Nanobody mutants against a Frigoribacterium immunity protein

Target, immunity protein 51 of a polymorphic toxin system from Frigoribacterium: MTTVEATVATIEAEGLDRFRYVIGDGHANEMDALVLTERDGVWTSFFTSERAAVMTTSIRTYENLSDALDDFLHLMRQRAELEVLMTRVRGSNSIAHEE

Starting nanobody: EVQLVESGGRLVRTGGSLRLSCAASGFTVSTARMGWFRQAPGKEREVVAAINRGSGTTWHADSVKGRFTISRDNAKNTVYLQMNSLKPEDTAVYYCAAVTRYGSSINSADYWGQGTQVTVSS

Predicted starting complex, target first:
Amino acid sequence: MTTVEATVATIEAEGLDRFRYVIGDGHANEMDALVLTERDGVWTSFFTSERAAVMTTSIRTYENLSDALDDFLHLMRQRAELEVLMTRVRGSNSIAHEE
Amino acid sequence: EVQLVESGGRLVRTGGSLRLSCAASGFTVSTARMGWFRQAPGKEREVVAAINRGSGTTWHADSVKGRFTISRDNAKNTVYLQMNSLKPEDTAVYYCAAVTRYGSSINSADYWGQGTQVTVSS
Repeated sequence: MTTVEATVATIEAEGLDRFRYVIGDGHANEMDALVLTERDGVWTSFFTSERAAVMTTSIRTYENLSDALDDFLHLMRQRAELEVLMTRVRGSNSIAHEE
Repeated sequence: EVQLVESGGRLVRTGGSLRLSCAASGFTVSTARMGWFRQAPGKEREVVAAINRGSGTTWHADSVKGRFTISRDNAKNTVYLQMNSLKPEDTAVYYCAAVTRYGSSINSADYWGQGTQVTVSS
């Protein structure tokens, strides 16, 4: 089940592609993106900043694509969870008159 | 040449309904991840609905779930957004977008329409 095609299908079905991501591109040109790329047989994931710079503390490496994709999907779902939490915080503050 | 042309935006009253259309040319809509975005004045553009290539599996943002429905008519090469129970908060320019390449975010869509204005009055 852990192929690029299966992972992308899941990302799209869950609407996770509202968060920027790239799989299979050798370049990290996207801002605020989760990137999965391959170089010299090593799969690498990382987040980019709003200036499209690699966030070096986020770098993870994997020996195979299947493990990389499982972790990638996990990370994408965490972004969705954070979005929900941030929305609830903002709504609460609005109702509470920003006390 | 790829083109997306939105239509159907207009002024409607709160509680009203509206259907937006996105006519595509230069590619087949069923081969692309298609989405509807909106942008209100002073706000960032946000995706409200998307439909997957092939299967036509749909996704809707929580803010519009149950009120908006994305759909696709492959024979007409057109994507729709049915908008019901409209609220003043839905006032925005609505954009159709397409991602034709694989493994990329809908926010990094290859093609965008020019937009159609939806205004919901009290």

The site spans a target helix (Val4 to Glu14), the loop after it (Gly15 to Arg20), a strand (Tyr21 to Ile23) and Glu30 beyond. The binder's CDR1 and CDR2 meet the end of the helix and the loop, while CDR3 follows the loop and strand and reaches the helix. Numbering is sequential along each chain, not an antibody scheme. Every structure and effect here is predicted, and none rests on a binding measurement.

Each mutant is built on and compared with the running best, initially the starting nanobody.

Ser105Thr + Ile106Leu sharply decreases predicted affinity. Originally, these CDR3 residues both hydrogen-bond to the backbone of target Asp17, and Ser105 also lies against Arg20 and pairs backbones with Tyr21. The mutant cannot be placed reliably on the target, and either mutation could be responsible.

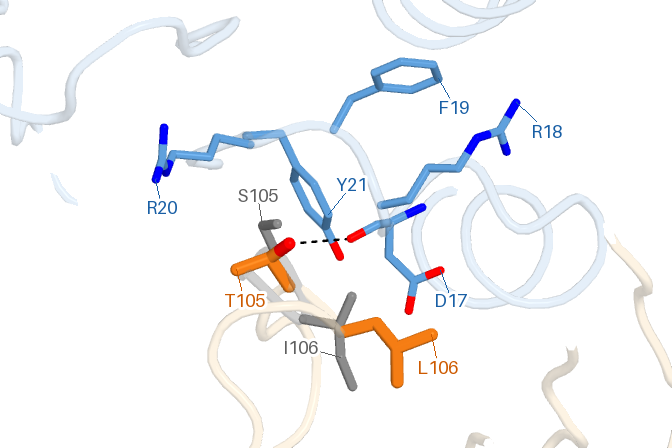
Ser105Thr + Ile106Leu beside target Asp17 to Tyr21, with old side chains gray, new ones orange and target residues blue. In every panel, a dashed line is a polar contact in that particular model; the text goes by what most predictions agree on, which may be fewer bonds.

Tyr102Arg + Ser105Arg brings a large decrease in predicted affinity. Binder Tyr102 rests on Val4, Glu5 and Val8 of the target helix, a partly nonpolar patch that may suit arginine poorly. No dependable binding mode emerges, and the two effects cannot be separated.

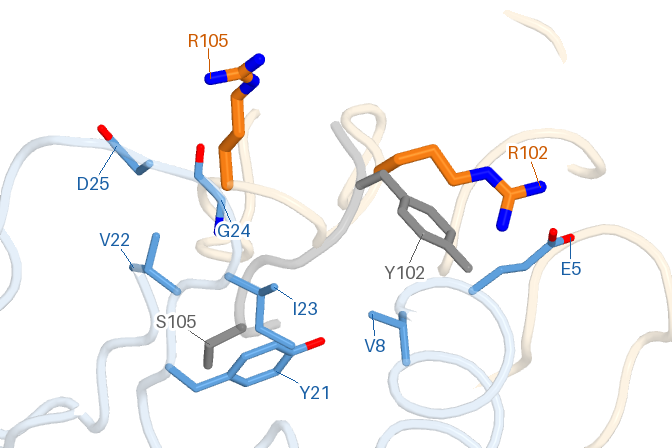
Tyr102Arg + Ser105Arg overlaid on the earlier pose, near target Glu5, Val8 and Tyr21.

With Arg33Val, predicted affinity decreases greatly. In CDR1, Arg33 forms a salt bridge with target Asp17, lies against Glu12 and hydrogen-bonds to its backbone. Short, uncharged valine presumably cannot replace these polar links.

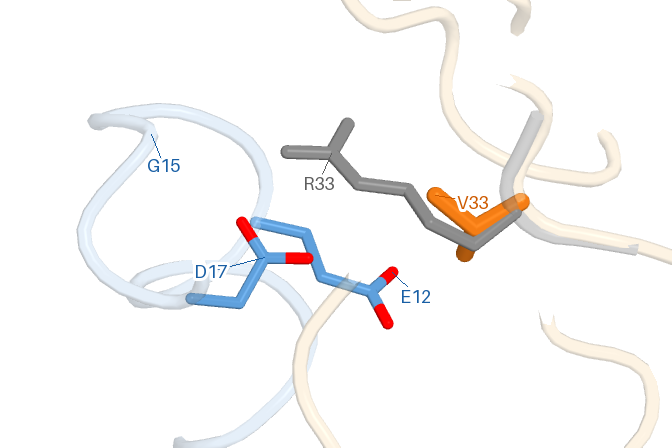
Arg33Val overlaid on the earlier pose, near target Glu12 and Asp17.

Ser105Arg alone decreases predicted affinity steeply. Serine fits closely against the target loop, where arginine is probably too large and may be repelled by Arg20. This mutation is enough to leave the complex uncertain even with binder Tyr102 intact.

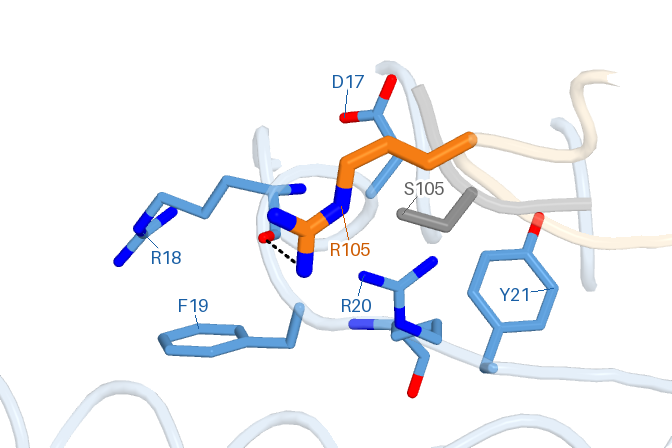
Ser105Arg beside target Asp17 to Tyr21.

For Ser105Phe, predicted affinity decreases sharply, with no trustworthy pose. Phenylalanine is uncharged, so bulk or loss of the hydroxyl near target Asp17 is a likelier common cause than charge.

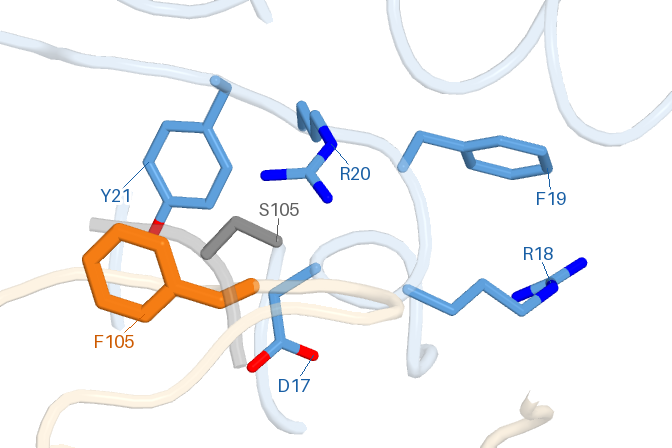
Ser105Phe overlaid on the earlier pose, beside target Asp17 to Tyr21.

Tyr102Trp leaves predicted affinity about the same. Tryptophan still covers target Glu5 and Val8 but loses the Val4 contact and the hydrogen bond to the Glu5 backbone, suggesting that neither is essential. The running best keeps tyrosine.

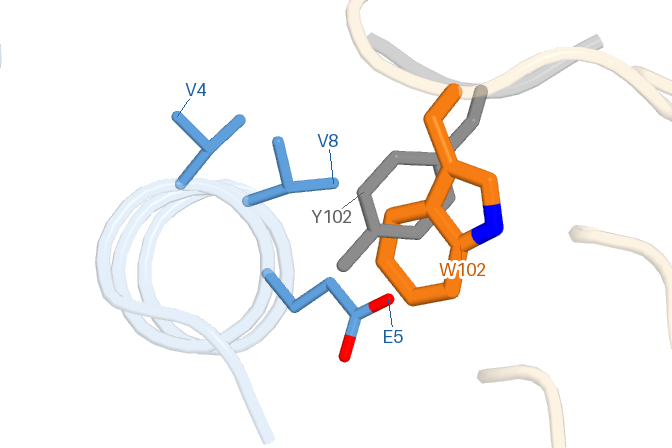
Tyr102Trp with target Val4, Glu5 and Val8.

Arg33Asn causes a large decrease in predicted affinity, and the binder's placement becomes unreliable. Asparagine can donate hydrogen bonds, yet fares like valine. Engaging target Glu12 and Asp17 seems to take arginine's length, charge or both.

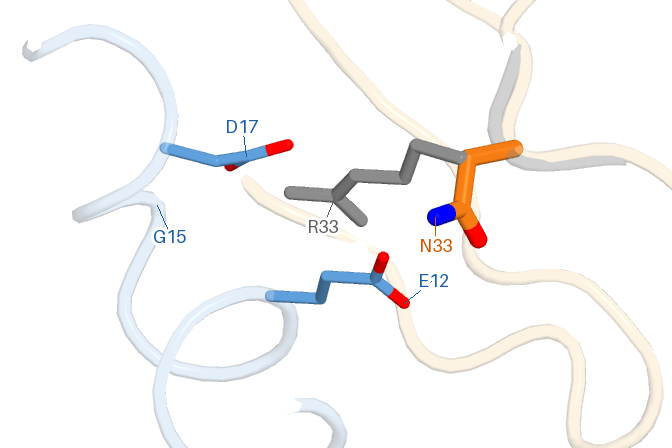
Arg33Asn overlaid on the earlier pose, near target Glu12 and Asp17.

With Gly103Leu + Ser108Gly, predicted affinity decreases steeply. Binder Gly103 pairs backbones with target Ile23, and binder Ser108 hydrogen-bonds to target Glu30. Leucine might obstruct the close approach to the strand, while glycine removes the serine hydroxyl, but there is no credible pose to distinguish these explanations.

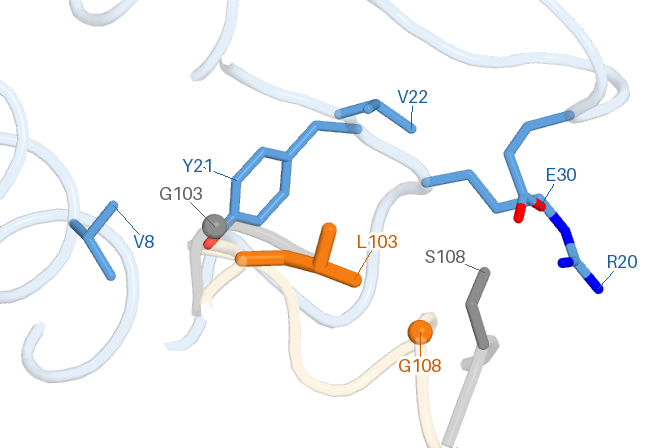
Gly103Leu + Ser108Gly overlaid on the earlier pose, near target Val8, Tyr21 and Glu30.

Ile106Glu + Ser108His greatly decreases predicted affinity. Binder Ile106 sits against target Asp17, so glutamate could bring negative charges together, and histidine may disturb the bond to target Glu30. The new contacts cannot be assigned with confidence.

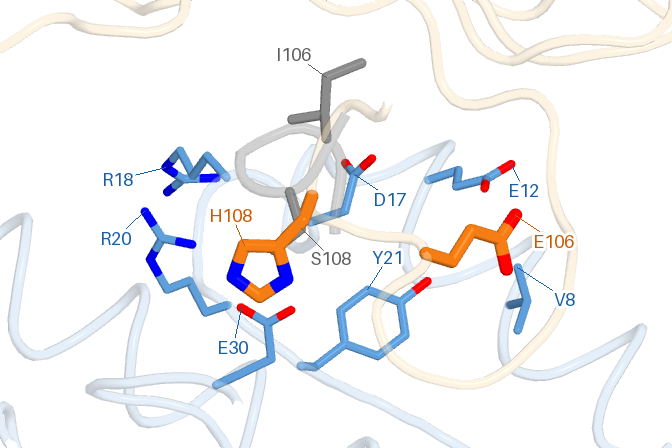
Ile106Glu + Ser108His overlaid on the earlier pose, near target Asp17, Arg20 and Glu30.

Under Tyr102Phe + Ser108Tyr, predicted affinity holds roughly steady. Phenylalanine keeps the packing on target Glu5 and Val8, without the Val4 contact or the hydrogen bond. Binder Tyr108 still bonds to target Glu30 and adds packing against it, Arg20 and Val22. The mutations may be neutral or may offset each other, and neither is carried forward.

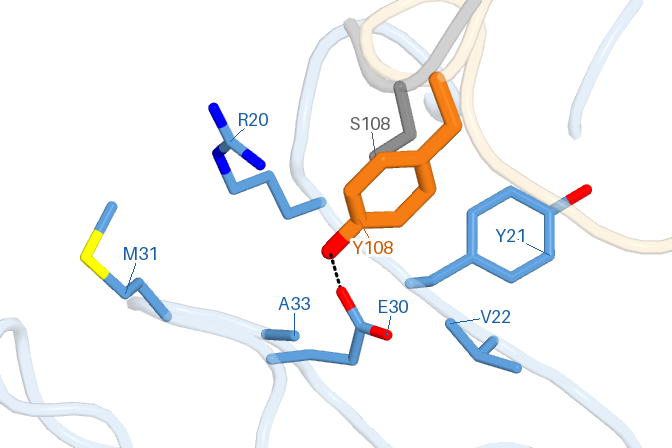
Ser108Tyr with target Arg20, Val22 and Glu30.

Ser104Glu makes little difference to predicted affinity. The serine only grazes target Tyr21, and the glutamate ends up near target Asp25. That pairing of like charges appears tolerated, but the mutation is not kept.

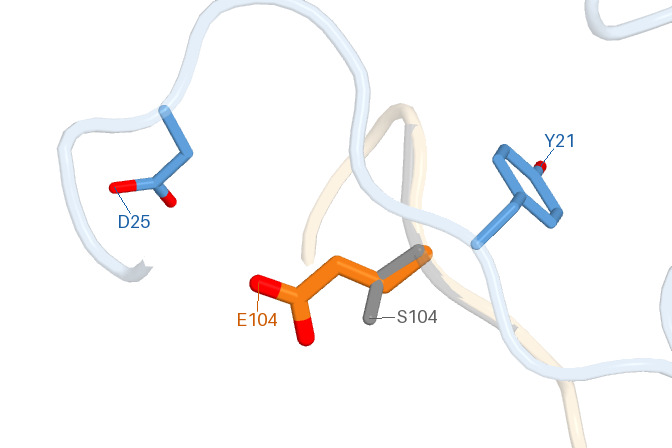
Ser104Glu with target Tyr21 and Asp25.

Gly103Tyr + Ser105Asp decreases predicted affinity by a wide margin. Both original residues make backbone hydrogen bonds to the target strand, and the mutant has no well-defined pose. Crowding by the ring and repulsion between the new aspartate and target Asp17 are both plausible.

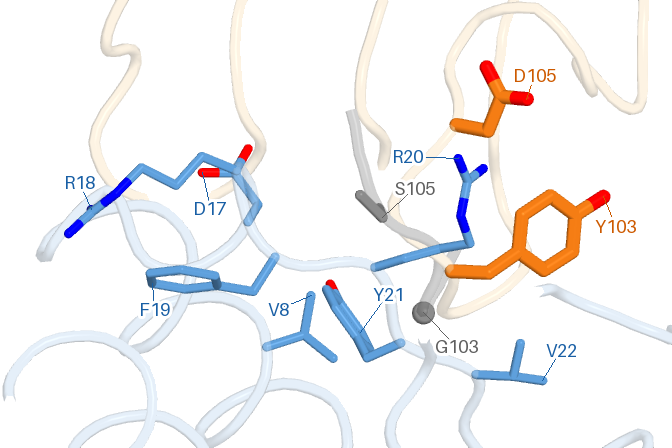
Gly103Tyr + Ser105Asp with target Val8 and Asp17 to Val22.

Asn107Arg increases predicted affinity. Like asparagine, this CDR3 arginine hydrogen-bonds to the backbone of target Arg18 and touches Arg20, but it also packs along Arg18. The longer side chain's added contact may outweigh both the nearby positive charge of Arg20 and binder Tyr102's loss of contact with target Val4. This mutant becomes the running best.

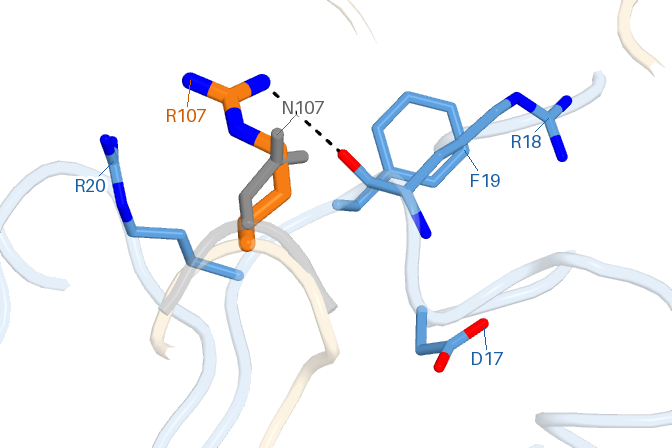
Asn107Arg beside target Asp17 to Arg20.

With Gly103Ile + Arg107Tyr, predicted affinity decreases sharply. A branched side chain replaces the glycine beside target Ile23, and a rigid ring replaces the arginine lying along target Arg18 and Arg20. Either could explain why the binder no longer settles into a clear position.

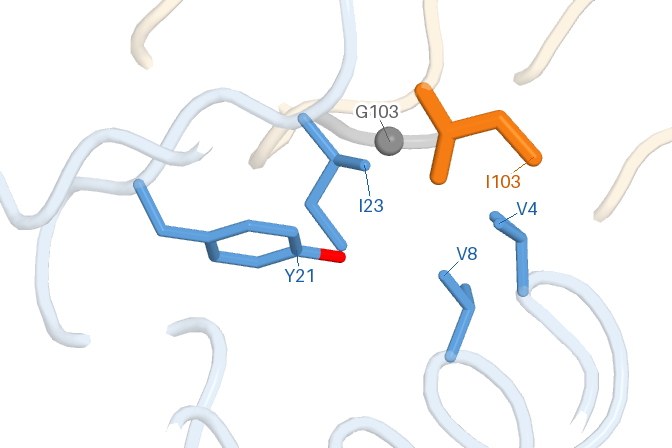
Gly103Ile with target Val4, Val8, Tyr21 and Ile23.

Gly103Ile + Ser105Thr produces a large decrease in predicted affinity. In the running best, Gly103 bonds to target Ile23 and Ser105 nestles against target Asp17, Arg20 and Tyr21. Both replacements branch close to the backbone and may hold CDR3 off the target, though the mutant's geometry is uncertain.

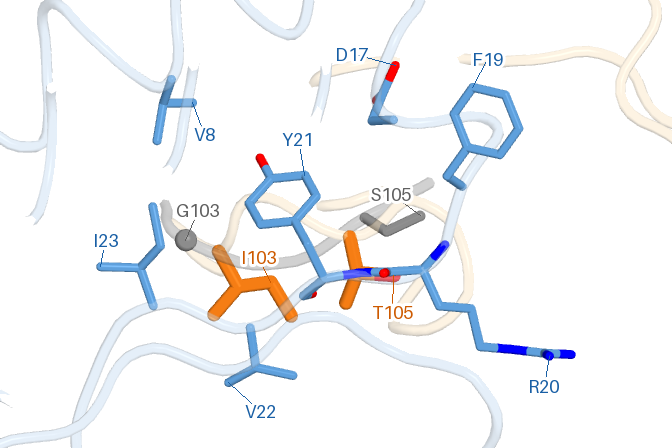
Gly103Ile + Ser105Thr overlaid on the earlier pose, near target Asp17, Tyr21 and Ile23.

For Arg33Tyr + Ser108Tyr, predicted affinity decreases greatly, and no reliable complex results. Binder Tyr108 is tolerated alongside Phe102, so suspicion falls on losing Arg33 and its salt bridge to target Asp17, as in the valine and asparagine mutants.

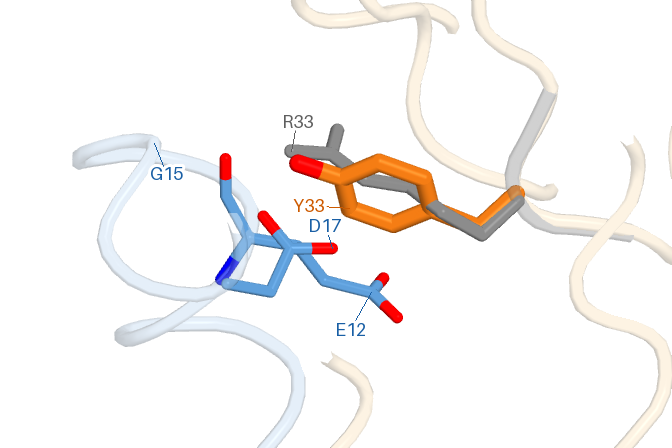
Arg33Tyr overlaid on the earlier pose, near target Glu12 and Asp17.

With Ser104Thr + Ser105Ala, predicted affinity increases. Thr104 hydrogen-bonds with target Tyr21, which serine merely brushes. Ala105 gives up the hydrogen bond to the target Asp17 backbone but stays against Asp17, Arg20 and Tyr21, and binder Arg107 gains a backbone bond to Asp17. Neither mutation can be credited alone, although small size seems to matter more than a hydroxyl at 105. Both join the running best.

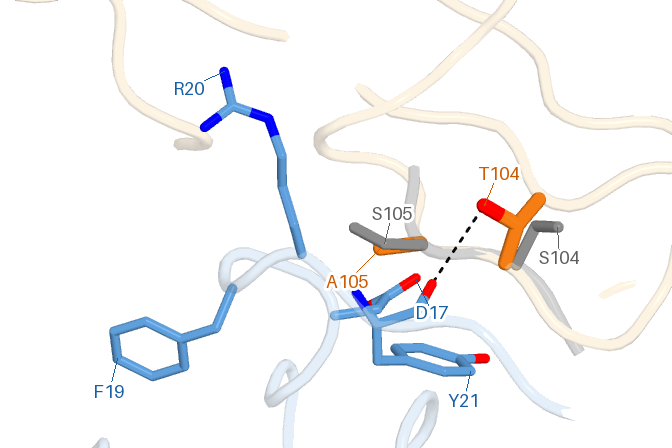
Ser104Thr + Ser105Ala with target Asp17, Arg20 and Tyr21.

Asn52Thr + Tyr102Met gives an increase in predicted affinity. In CDR2, Thr52 keeps asparagine's contact with target Glu12 and adds Ala13, which binder Thr57 also touches again, as in the starting design. Met102 rests on target Val8, as tyrosine does in the running best. A closer nonpolar fit along the helix may explain the gain, but the share of each mutation is unknown. Both are kept.

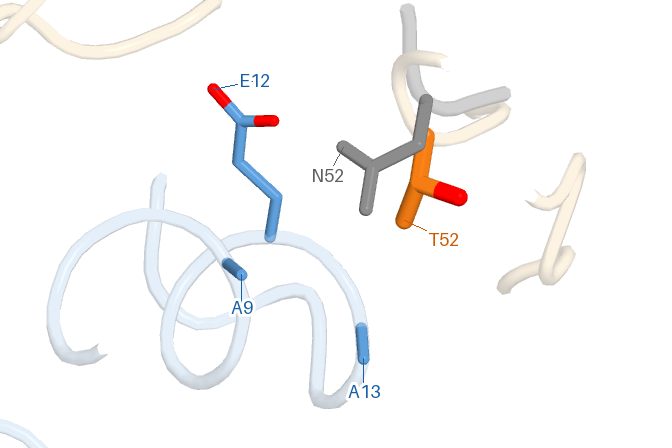
Asn52Thr with target Ala9, Glu12 and Ala13.

The best design overall is Asn52Thr + Tyr102Met + Ser104Thr + Ser105Ala + Asn107Arg. Its predicted affinity is far above that of the starting nanobody, and its interface is modelled with moderate confidence.

Final nanobody: EVQLVESGGRLVRTGGSLRLSCAASGFTVSTARMGWFRQAPGKEREVVAAITRGSGTTWHADSVKGRFTISRDNAKNTVYLQMNSLKPEDTAVYYCAAVTRMGTAIRSADYWGQGTQVTVSS

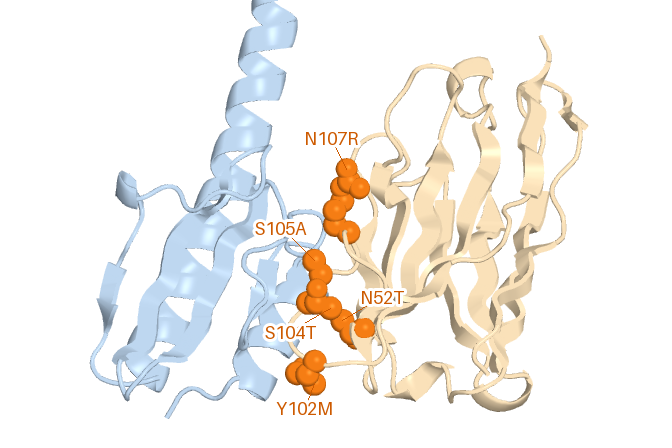
The whole final complex, with the target pale blue, the binder pale orange and the mutated side chains as orange spheres.

The predictions favor a binder with arginine at 33, engaging target Glu12 and Asp17, and a CDR3 whose backbone runs close to the target loop and strand. That stretch does best with Gly103, Thr104, a small residue such as alanine at 105, Ile106 and Arg107, although 103, 104 and 106 owe those preferences to paired mutations. Against the target helix, binder position 102 accepts an aromatic residue or methionine over target Val8, with methionine favored in combination with Thr52. Binder position 108 can reach target Glu30 as serine or tyrosine. Binder Arg53 forms a salt bridge with target Glu12, and binder Val47 and Trp59 lie against target Arg18, but these positions are untested.

The predictions argue most clearly against replacing binder Arg33 or putting a bulky residue at 105. Less directly, they also argue against large side chains at 103 and acidic residues at 105 or 106, next to target Asp17.